# Side-chain recognition between a nanobody and an abortive phage infection protein

The target is a bacterial abortive phage infection protein: MNKELIEFASEHNGVITSRDVTHIGIPRVYLTRMVESGELNRVQSGVYVLPGTVLDEFAEIHFRCPKGVYSHGTALYLHDLSDRTPLKYTVTLPSSYNATHLLSVENLEIKKSIPVIYAAGITTIASPNGFIVPVYNIEKSICDVVRNKDKMDYQVVTDALKSFSKRPDKNLTRLMEYAKMLRIESAIRTYFEVLL

The starting nanobody, numbered sequentially like the target, is: QVQLQESGGGLVQAGGSLRLSCAASGSFISILNMGWYRQAPGKQRELVAAIFDDGLTAYANSVKGRFTISRDNAANTVYLQMNSLKPEDTAVYYCNVIPRYPGGGYGDYWGQGTQVTVSS

Predicted complex (target, then binder):
């Protein structure tokens, strides 16, 4: 049983959760026993790692806030549209979400959206240590930062737009659809007219 | 790996109804988000409706009150009930699924699309 859980964690970036063991039909008490024996470290409620496994902050925040979708400057960083490591990690949640349990997380910035805006453009990406996390696609992420430009460093926004314009995988029509949804079409056009 | 089986499209007269379904299979723990996007000729793909694992739903304004999204978690299947169909609902409808994997990972999977044609 312990060897089976160690092998499972090894196959999943050194991570095993309470939900994982319930899914595979193993009693959760084995996780407690393995922590007591030093075979696992508990890093958060319901999240366990093999000794030597290090969660990056993207994974840590994701486990604390599974509904959070990385957005704005954090999404730019994850997509290589910004070289700046985030000082605060920005996630977007549905406006109805009770985020009270997250207020104590100092490196977390929470944005709220109505459900249709929240749902549009969700995808996934690998964090720096290889953990798969939810993120908005590059087009939605550009629109987020343009909409929030008065609260962001000008250089971050302009550099992201320049990098995006050079991406062969960019979809300009998708960008404009998100821009329409967020009511920033004219701002997006102005930035592209100046930069391109 | 996740496989998506879409069904329920076709030709219908304006005012009619269709029900789309999309069944997900594969090695995953649960599905965070299931939903439908559509793409009409000459237009970009747009979100139609989504439903999350906690029951939260989202609808495009153009379909509110006419379309209802639901999910069967035991069957890993999402349904889109489309009532009072209009010619402007004519599009290819794509199922999108965000599964959760062991170890806290996620995927992002798309169906091949199903044609919905609404005649006037």

All structures and binding outcomes here are computed predictions, not laboratory measurements.

## CDR1 and CDR2

The first variant changes binder leucine 32 to aspartate, aspartate 54 to glutamine and leucine 56 to asparagine. Swapped into the parent sequence, the best design so far, these changes greatly impair predicted binding. In the parent, Asp54 forms a salt bridge with target Lys67, Leu32 grazes that lysine, and Leu56 rests on target Pro94. The variant has no reliable placement, so the loss cannot be traced to a particular contact.

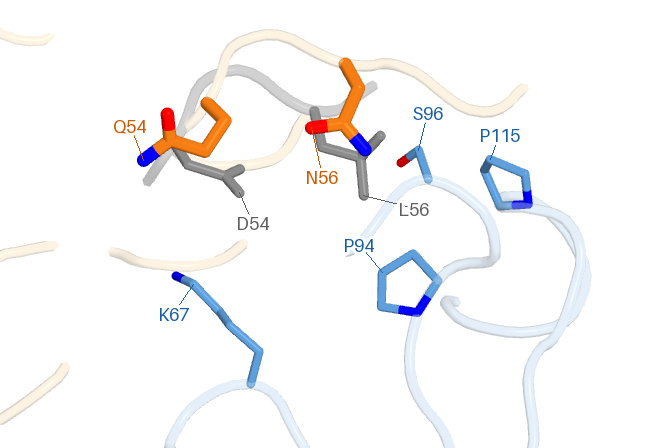
Leucine 56 to asparagine and aspartate 54 to glutamine near target Lys67, Pro94, Ser96 and Pro115, with old side chains gray, new ones orange and target residues blue. Only one of the repeated predictions is pictured each time, with dashes for its possible hydrogen bonds; some don't hold up in repeat predictions, and the text doesn't count them.

## CDR3 and its neighbors

With proline 102 to tyrosine and tyrosine 106 to isoleucine in place, predicted binding is much stronger, and this variant becomes the parent. Pro102 lay against target Phe8 and His12, whereas Tyr102 finds no stable partner. Ile106 keeps target Ile132 and adds Ile125, giving up His62, Thr124 and Pro134. Binder Gly107 gains a backbone hydrogen bond to target Thr124, so the loop may sit better as a whole.

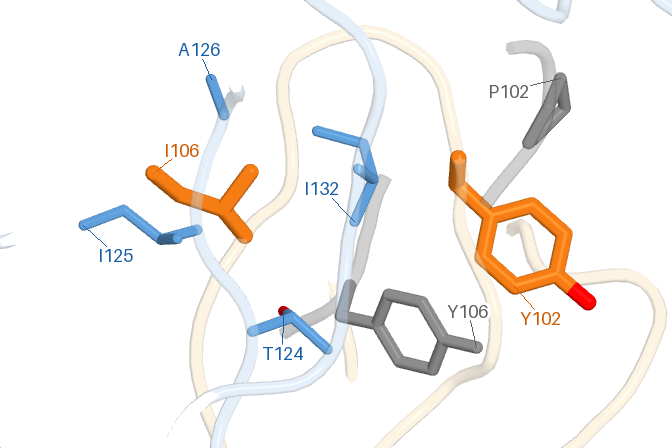
Tyrosine 106 to isoleucine and proline 102 to tyrosine, with target Thr124, Ile125, Ala126 and Ile132.

In the presence of isoleucine 29 to serine, glycine 105 to leucine and isoleucine 106 to leucine, modelled binding appears enhanced, and all three are carried forward. The binder shifts, and Ser29 settles against target His23. Where glycine made no lasting contact, Leu105 lies on target His62, Ile132, Val133 and Pro134, a largely nonpolar patch suited to leucine. Leu106 only brushes Ile132.

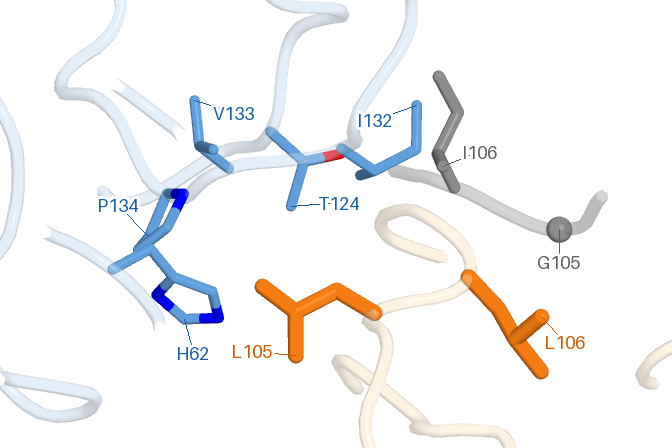
Glycine 105 to leucine and isoleucine 106 to leucine beside target His62, Thr124, Ile132, Val133 and Pro134.

Introduced together, leucine 105 to tryptophan, glycine 107 to proline and aspartate 108 to arginine severely impair predicted binding. No dependable complex emerges. Tryptophan may overfill the leucine's site, proline restricts the backbone, and arginine could disrupt the hydrogen bonds from Asp108 to target Thr123 and Thr124.

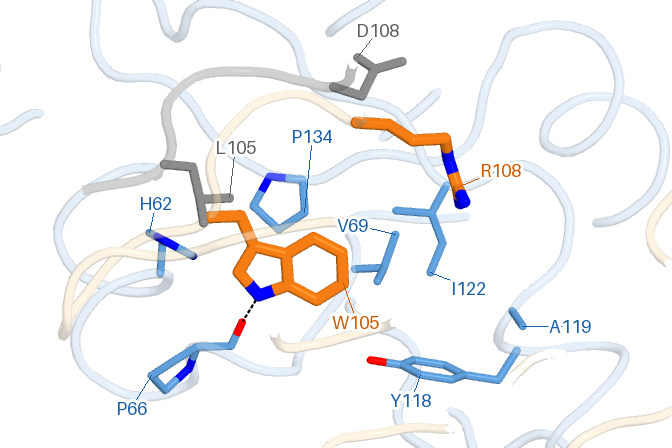
Leucine 105 to tryptophan and aspartate 108 to arginine, with target His62, Pro66, Tyr118, Ile122 and Pro134.

With leucine 105 to asparagine alone, computed binding is weaker than for the parent. Asparagine has no steady hold on the patch around target Ile132, and the binder moves. Because the two side chains are similar in size, the result suggests that this site rewards hydrophobicity.

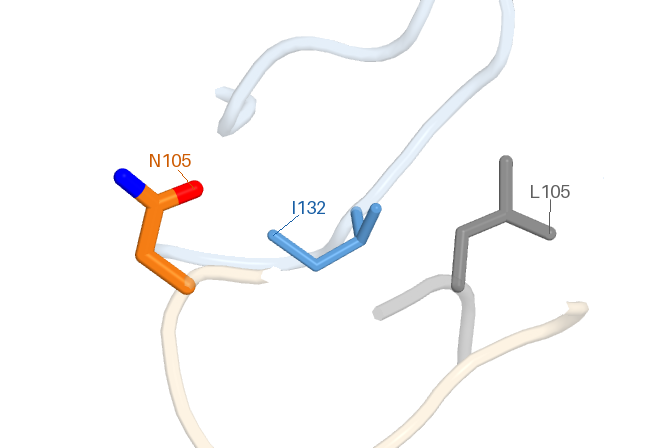
Leucine 105 to asparagine near target Ile132.

When serine 29 to isoleucine, tyrosine 102 to proline and leucine 105 to glycine restore those starting residues, predicted binding appears greatly diminished. In the parent, Tyr102 has come to lie on target Asp20, His23 and Ile24; in the shifted complex, Pro102 meets target Ile132 instead. Ile29 and Gly105 make no persistent contact, and binder Tyr37 loses its hydrogen bond to the backbone of target Gly121.

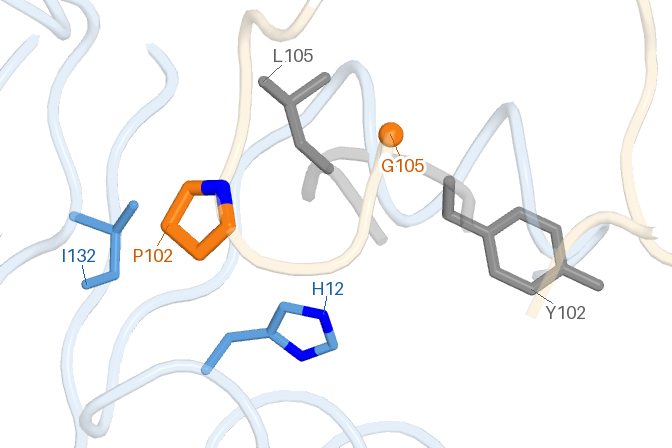
Tyrosine 102 to proline and leucine 105 to glycine, with target His12 and Ile132.

Swapped into the parent sequence, leucine 105 to proline impairs predicted binding. Proline leaves the Ile132 patch, and new contacts from binder Leu106 to target Ile125 and Ala126 do not compensate. Nonpolar character alone seems insufficient: the site probably also needs leucine's reach or backbone freedom.

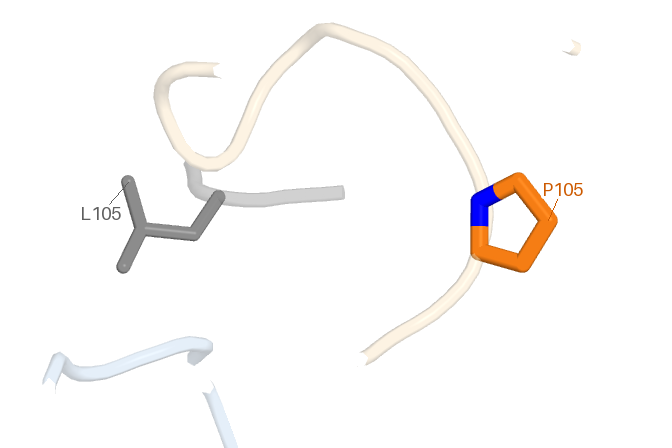
Leucine 105 to proline, with no target residue near enough to draw.

With tyrosine 101 to arginine in place, predicted binding is about the same, and the parent is retained. Both side chains lie against target His12. Arginine's long chain and flat guanidinium group can plausibly stand in for the ring.

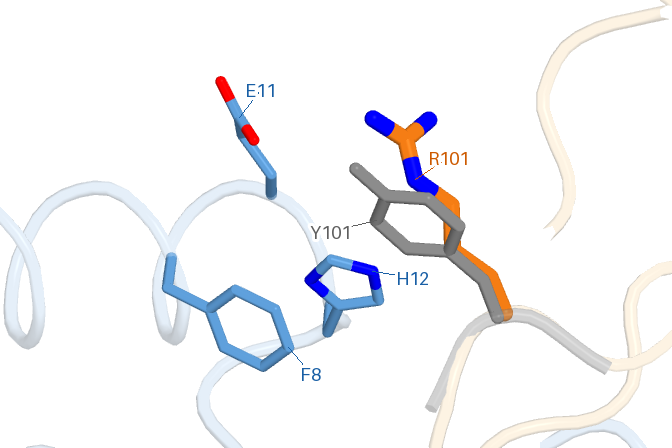
Tyrosine 101 to arginine beside target Phe8, Glu11 and His12.

In the presence of isoleucine 98 to tryptophan and arginine 100 to glutamate, modelled binding appears sharply diminished. Glu100 forms a salt bridge with target Arg19, where Arg100 had no regular partner, and position 98 moves from target Thr124 to Ile122. The binder also shifts, breaking contacts from its framework Tyr37, Gln44 and Leu47. The new charge pair apparently cannot offset that rearrangement.

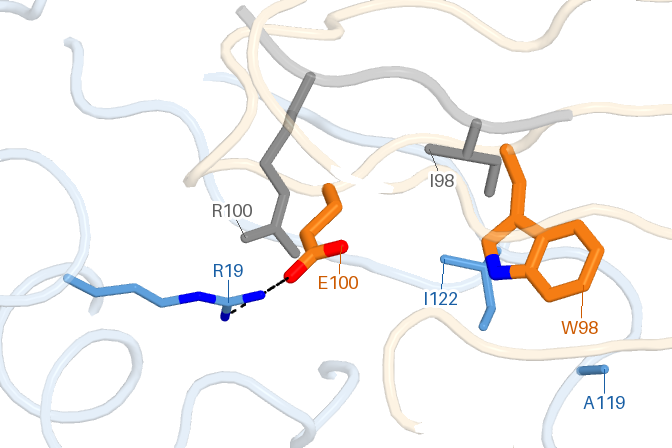
Isoleucine 98 to tryptophan and arginine 100 to glutamate, with target Arg19, Ala119 and Ile122.

## The flanking loops and the face around Tyr118

Placed in the parent sequence, leucine 32 to phenylalanine boosts predicted binding and is carried forward. Leucine had no consistent contact, while the ring lightly touches target Pro66, Lys67, Tyr118, Ile122 and Pro134. Binder Ser29 gains a hydrogen bond to target Asp20, and Leu105 gains a backbone hydrogen bond to target Ile132. The ring may fill a gap and steady the neighboring loops.

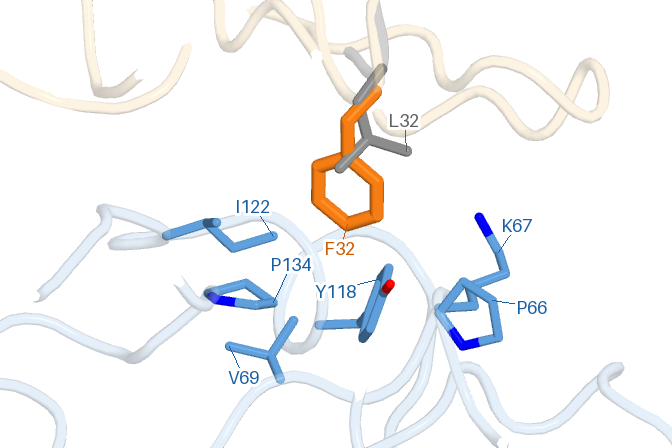
Leucine 32 to phenylalanine among target Pro66, Lys67, Val69, Tyr118, Ile122 and Pro134.

With alanine 58 to valine in place, computed binding is weaker. Valine keeps target Pro115 and adds Val116 and Ala119, but binder Phe28, Tyr37 and Leu105 lose hydrogen bonds to target His23, Gly121 and Ile132, respectively. The extra bulk may prevent the surfaces from closing elsewhere.

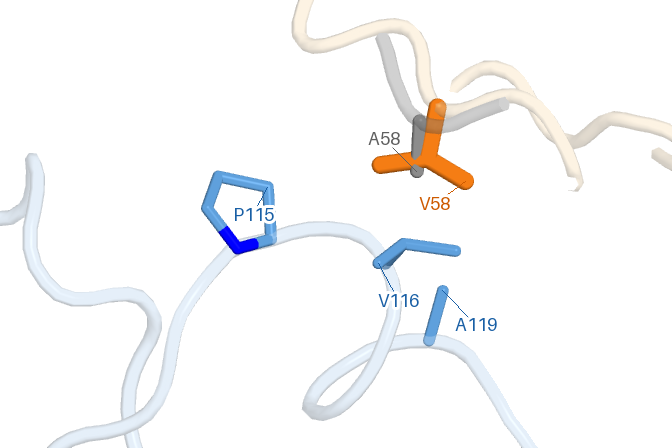
Alanine 58 to valine against target Pro115, Val116 and Ala119.

In the presence of serine 29 to tyrosine, predicted binding appears greatly diminished. Serine hydrogen-bonds to target Asp20 and nestles against His23; tyrosine keeps neither contact, and neighboring binder Phe28 loses its bond to His23. A small polar residue seems to fit best, consistent with isoleucine's loose contact here earlier.

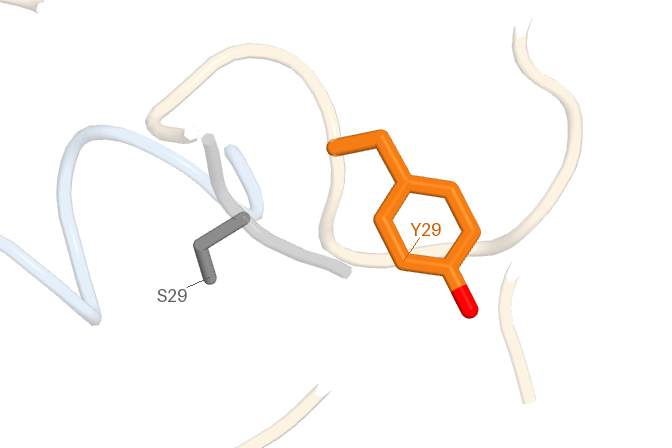
Serine 29 to tyrosine, with no target residue within drawing range.

Combined in the parent sequence, phenylalanine 52 to aspartate, isoleucine 98 to lysine and leucine 105 to serine strongly impair predicted binding. Asp52 pairs with target Lys67 but abandons Tyr118, Ala119 and Ile122. Lys98 keeps target Ile122 without Thr123 and Thr124, and Ser105 leaves its patch as the binder shifts. Polar groups appear to be poor replacements for this hydrophobic packing.

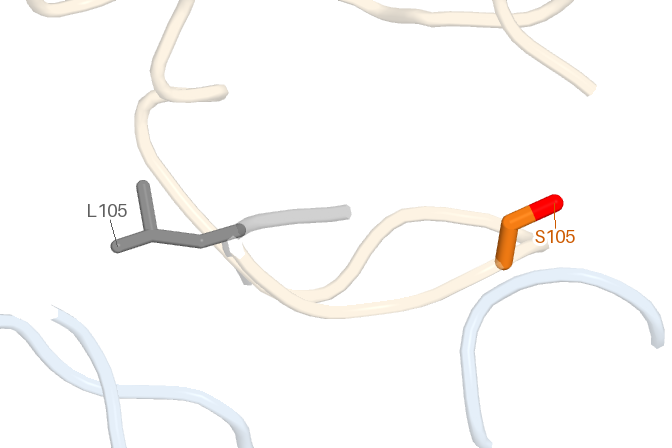
Leucine 105 to serine, with no target residue close enough to show.

With phenylalanine 52 to valine, isoleucine 98 to valine and glycine 103 to glutamate in place, modelled binding is weaker. The shorter side chains cover less: Val52 retains only target Tyr118, and Val98 loses target Thr124. Glu103 skims target Ser10, Glu11 and Asn13 and lacks glycine's backbone hydrogen bond to target Asp20. Any of these losses could contribute.

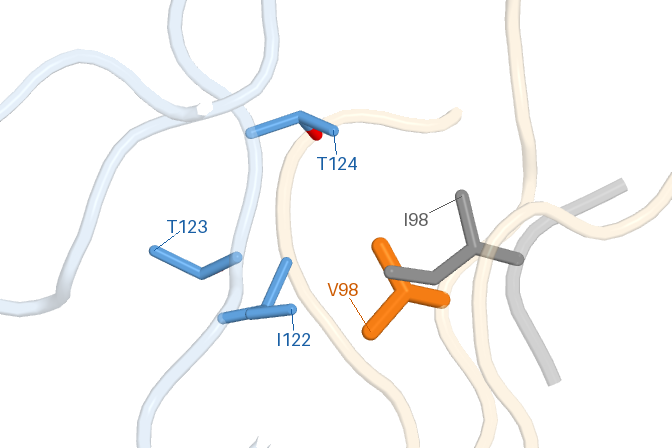
Isoleucine 98 to valine beside target Ile122, Thr123 and Thr124.

## CDR2 and the tip of CDR3

In the presence of alanine 50 to aspartate, alanine 58 to isoleucine and tyrosine 102 to leucine, predicted binding appears much diminished. Asp50 puts a charge near nonpolar target Ala119, and Ile58 touches more surface, as valine did. Leu102 turns toward target Phe8, Ala9 and Ile16, trading tyrosine's hydrogen bonds to target Arg19 and Asp20 for a backbone bond to Thr17. The individual effects cannot be separated.

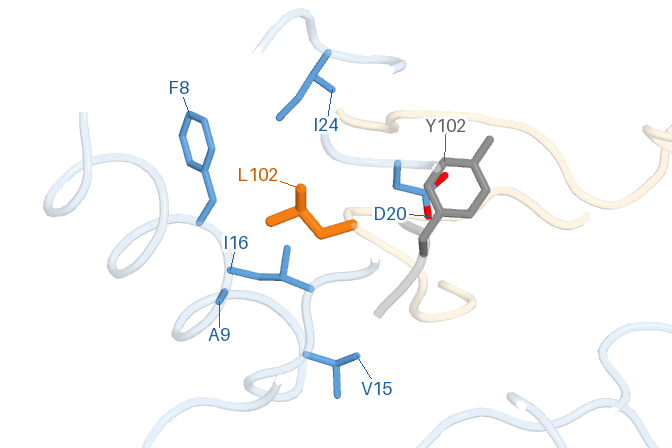
Tyrosine 102 to leucine, with target Phe8, Ala9, Ile16 and Asp20.

Swapped in together, tyrosine 59 to threonine and tyrosine 102 to glutamine impair predicted binding. Position 59 only grazes target Val116 either way. Gln102 keeps its hold on target Asp20 but gives up Thr17 and Arg19, which makes loss of that ring and hydroxyl the likelier cause.

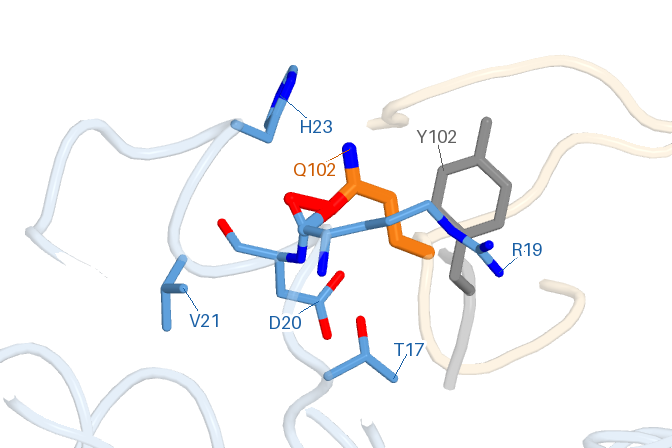
Tyrosine 102 to glutamine near target Thr17, Arg19, Asp20 and His23.

With aspartate 54 to threonine, tyrosine 59 to methionine and tyrosine 101 to leucine in place, computed binding is far weaker. Thr54 still touches target Lys67 but cannot form the salt bridge, while Met59 remains peripheral. Leu101 keeps target His12 without Phe8 and Asp20, and binder Tyr102 loses its hydrogen bond to target Arg19. Both the lost charge and the rearranged loop tip may matter.

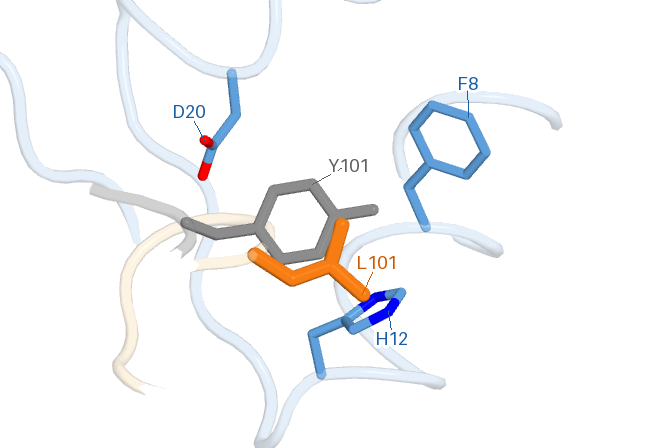
Tyrosine 101 to leucine beside target Phe8, His12 and Asp20.

## The assembled interface

The best design overall carries Ser29, Phe32, Tyr102, Leu105 and Leu106, and is predicted to bind far better than the starting nanobody, with a confidently modelled interface.

Its sequence is: QVQLQESGGGLVQAGGSLRLSCAASGSFSSIFNMGWYRQAPGKQRELVAAIFDDGLTAYANSVKGRFTISRDNAANTVYLQMNSLKPEDTAVYYCNVIPRYYGGLLGDYWGQGTQVTVSS

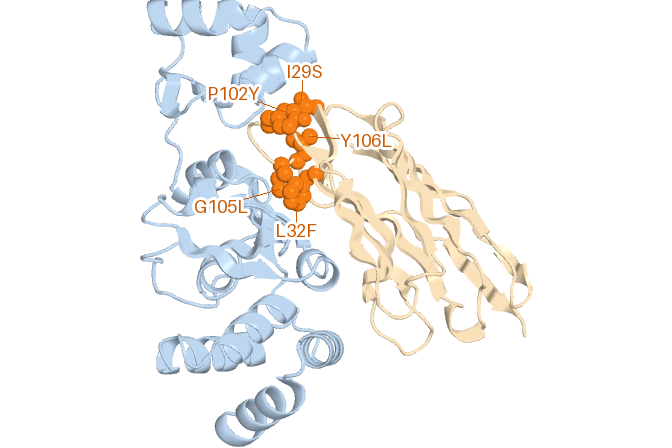
The final complex, with the target pale blue, the binder pale orange and side chains that differ from the start as orange spheres.

The predictions favor a medium-sized hydrophobic side chain, leucine, at binder position 105 against target His62 and Ile132 to Pro134. They also favor phenylalanine at 32, a small hydrogen-bonding residue at 29 beside target Asp20 and His23, and a small one at 58 against target Pro115. Each of these preferences is supported by single changes.

Evidence from combined changes favors keeping binder Tyr102 and Gly103 at the target's Thr17 to Asp20 stretch, Phe52 on target Tyr118, Ala119 and Ile122, and Ile98 and Asp108 along the target's Ile122 to Thr124 strand. It likewise favors an acidic residue at 54 opposite target Lys67. Position 101 tolerated arginine when tested.

The predictions disfavor bulk at 29 and 58, asparagine or proline at 105, and new salt bridges gained at the expense of packing. The hydrogen bond from binder Tyr37 to target Gly121 disappears in many poorer variants, so a new contact is best judged by whether the rest of the interface stays in place.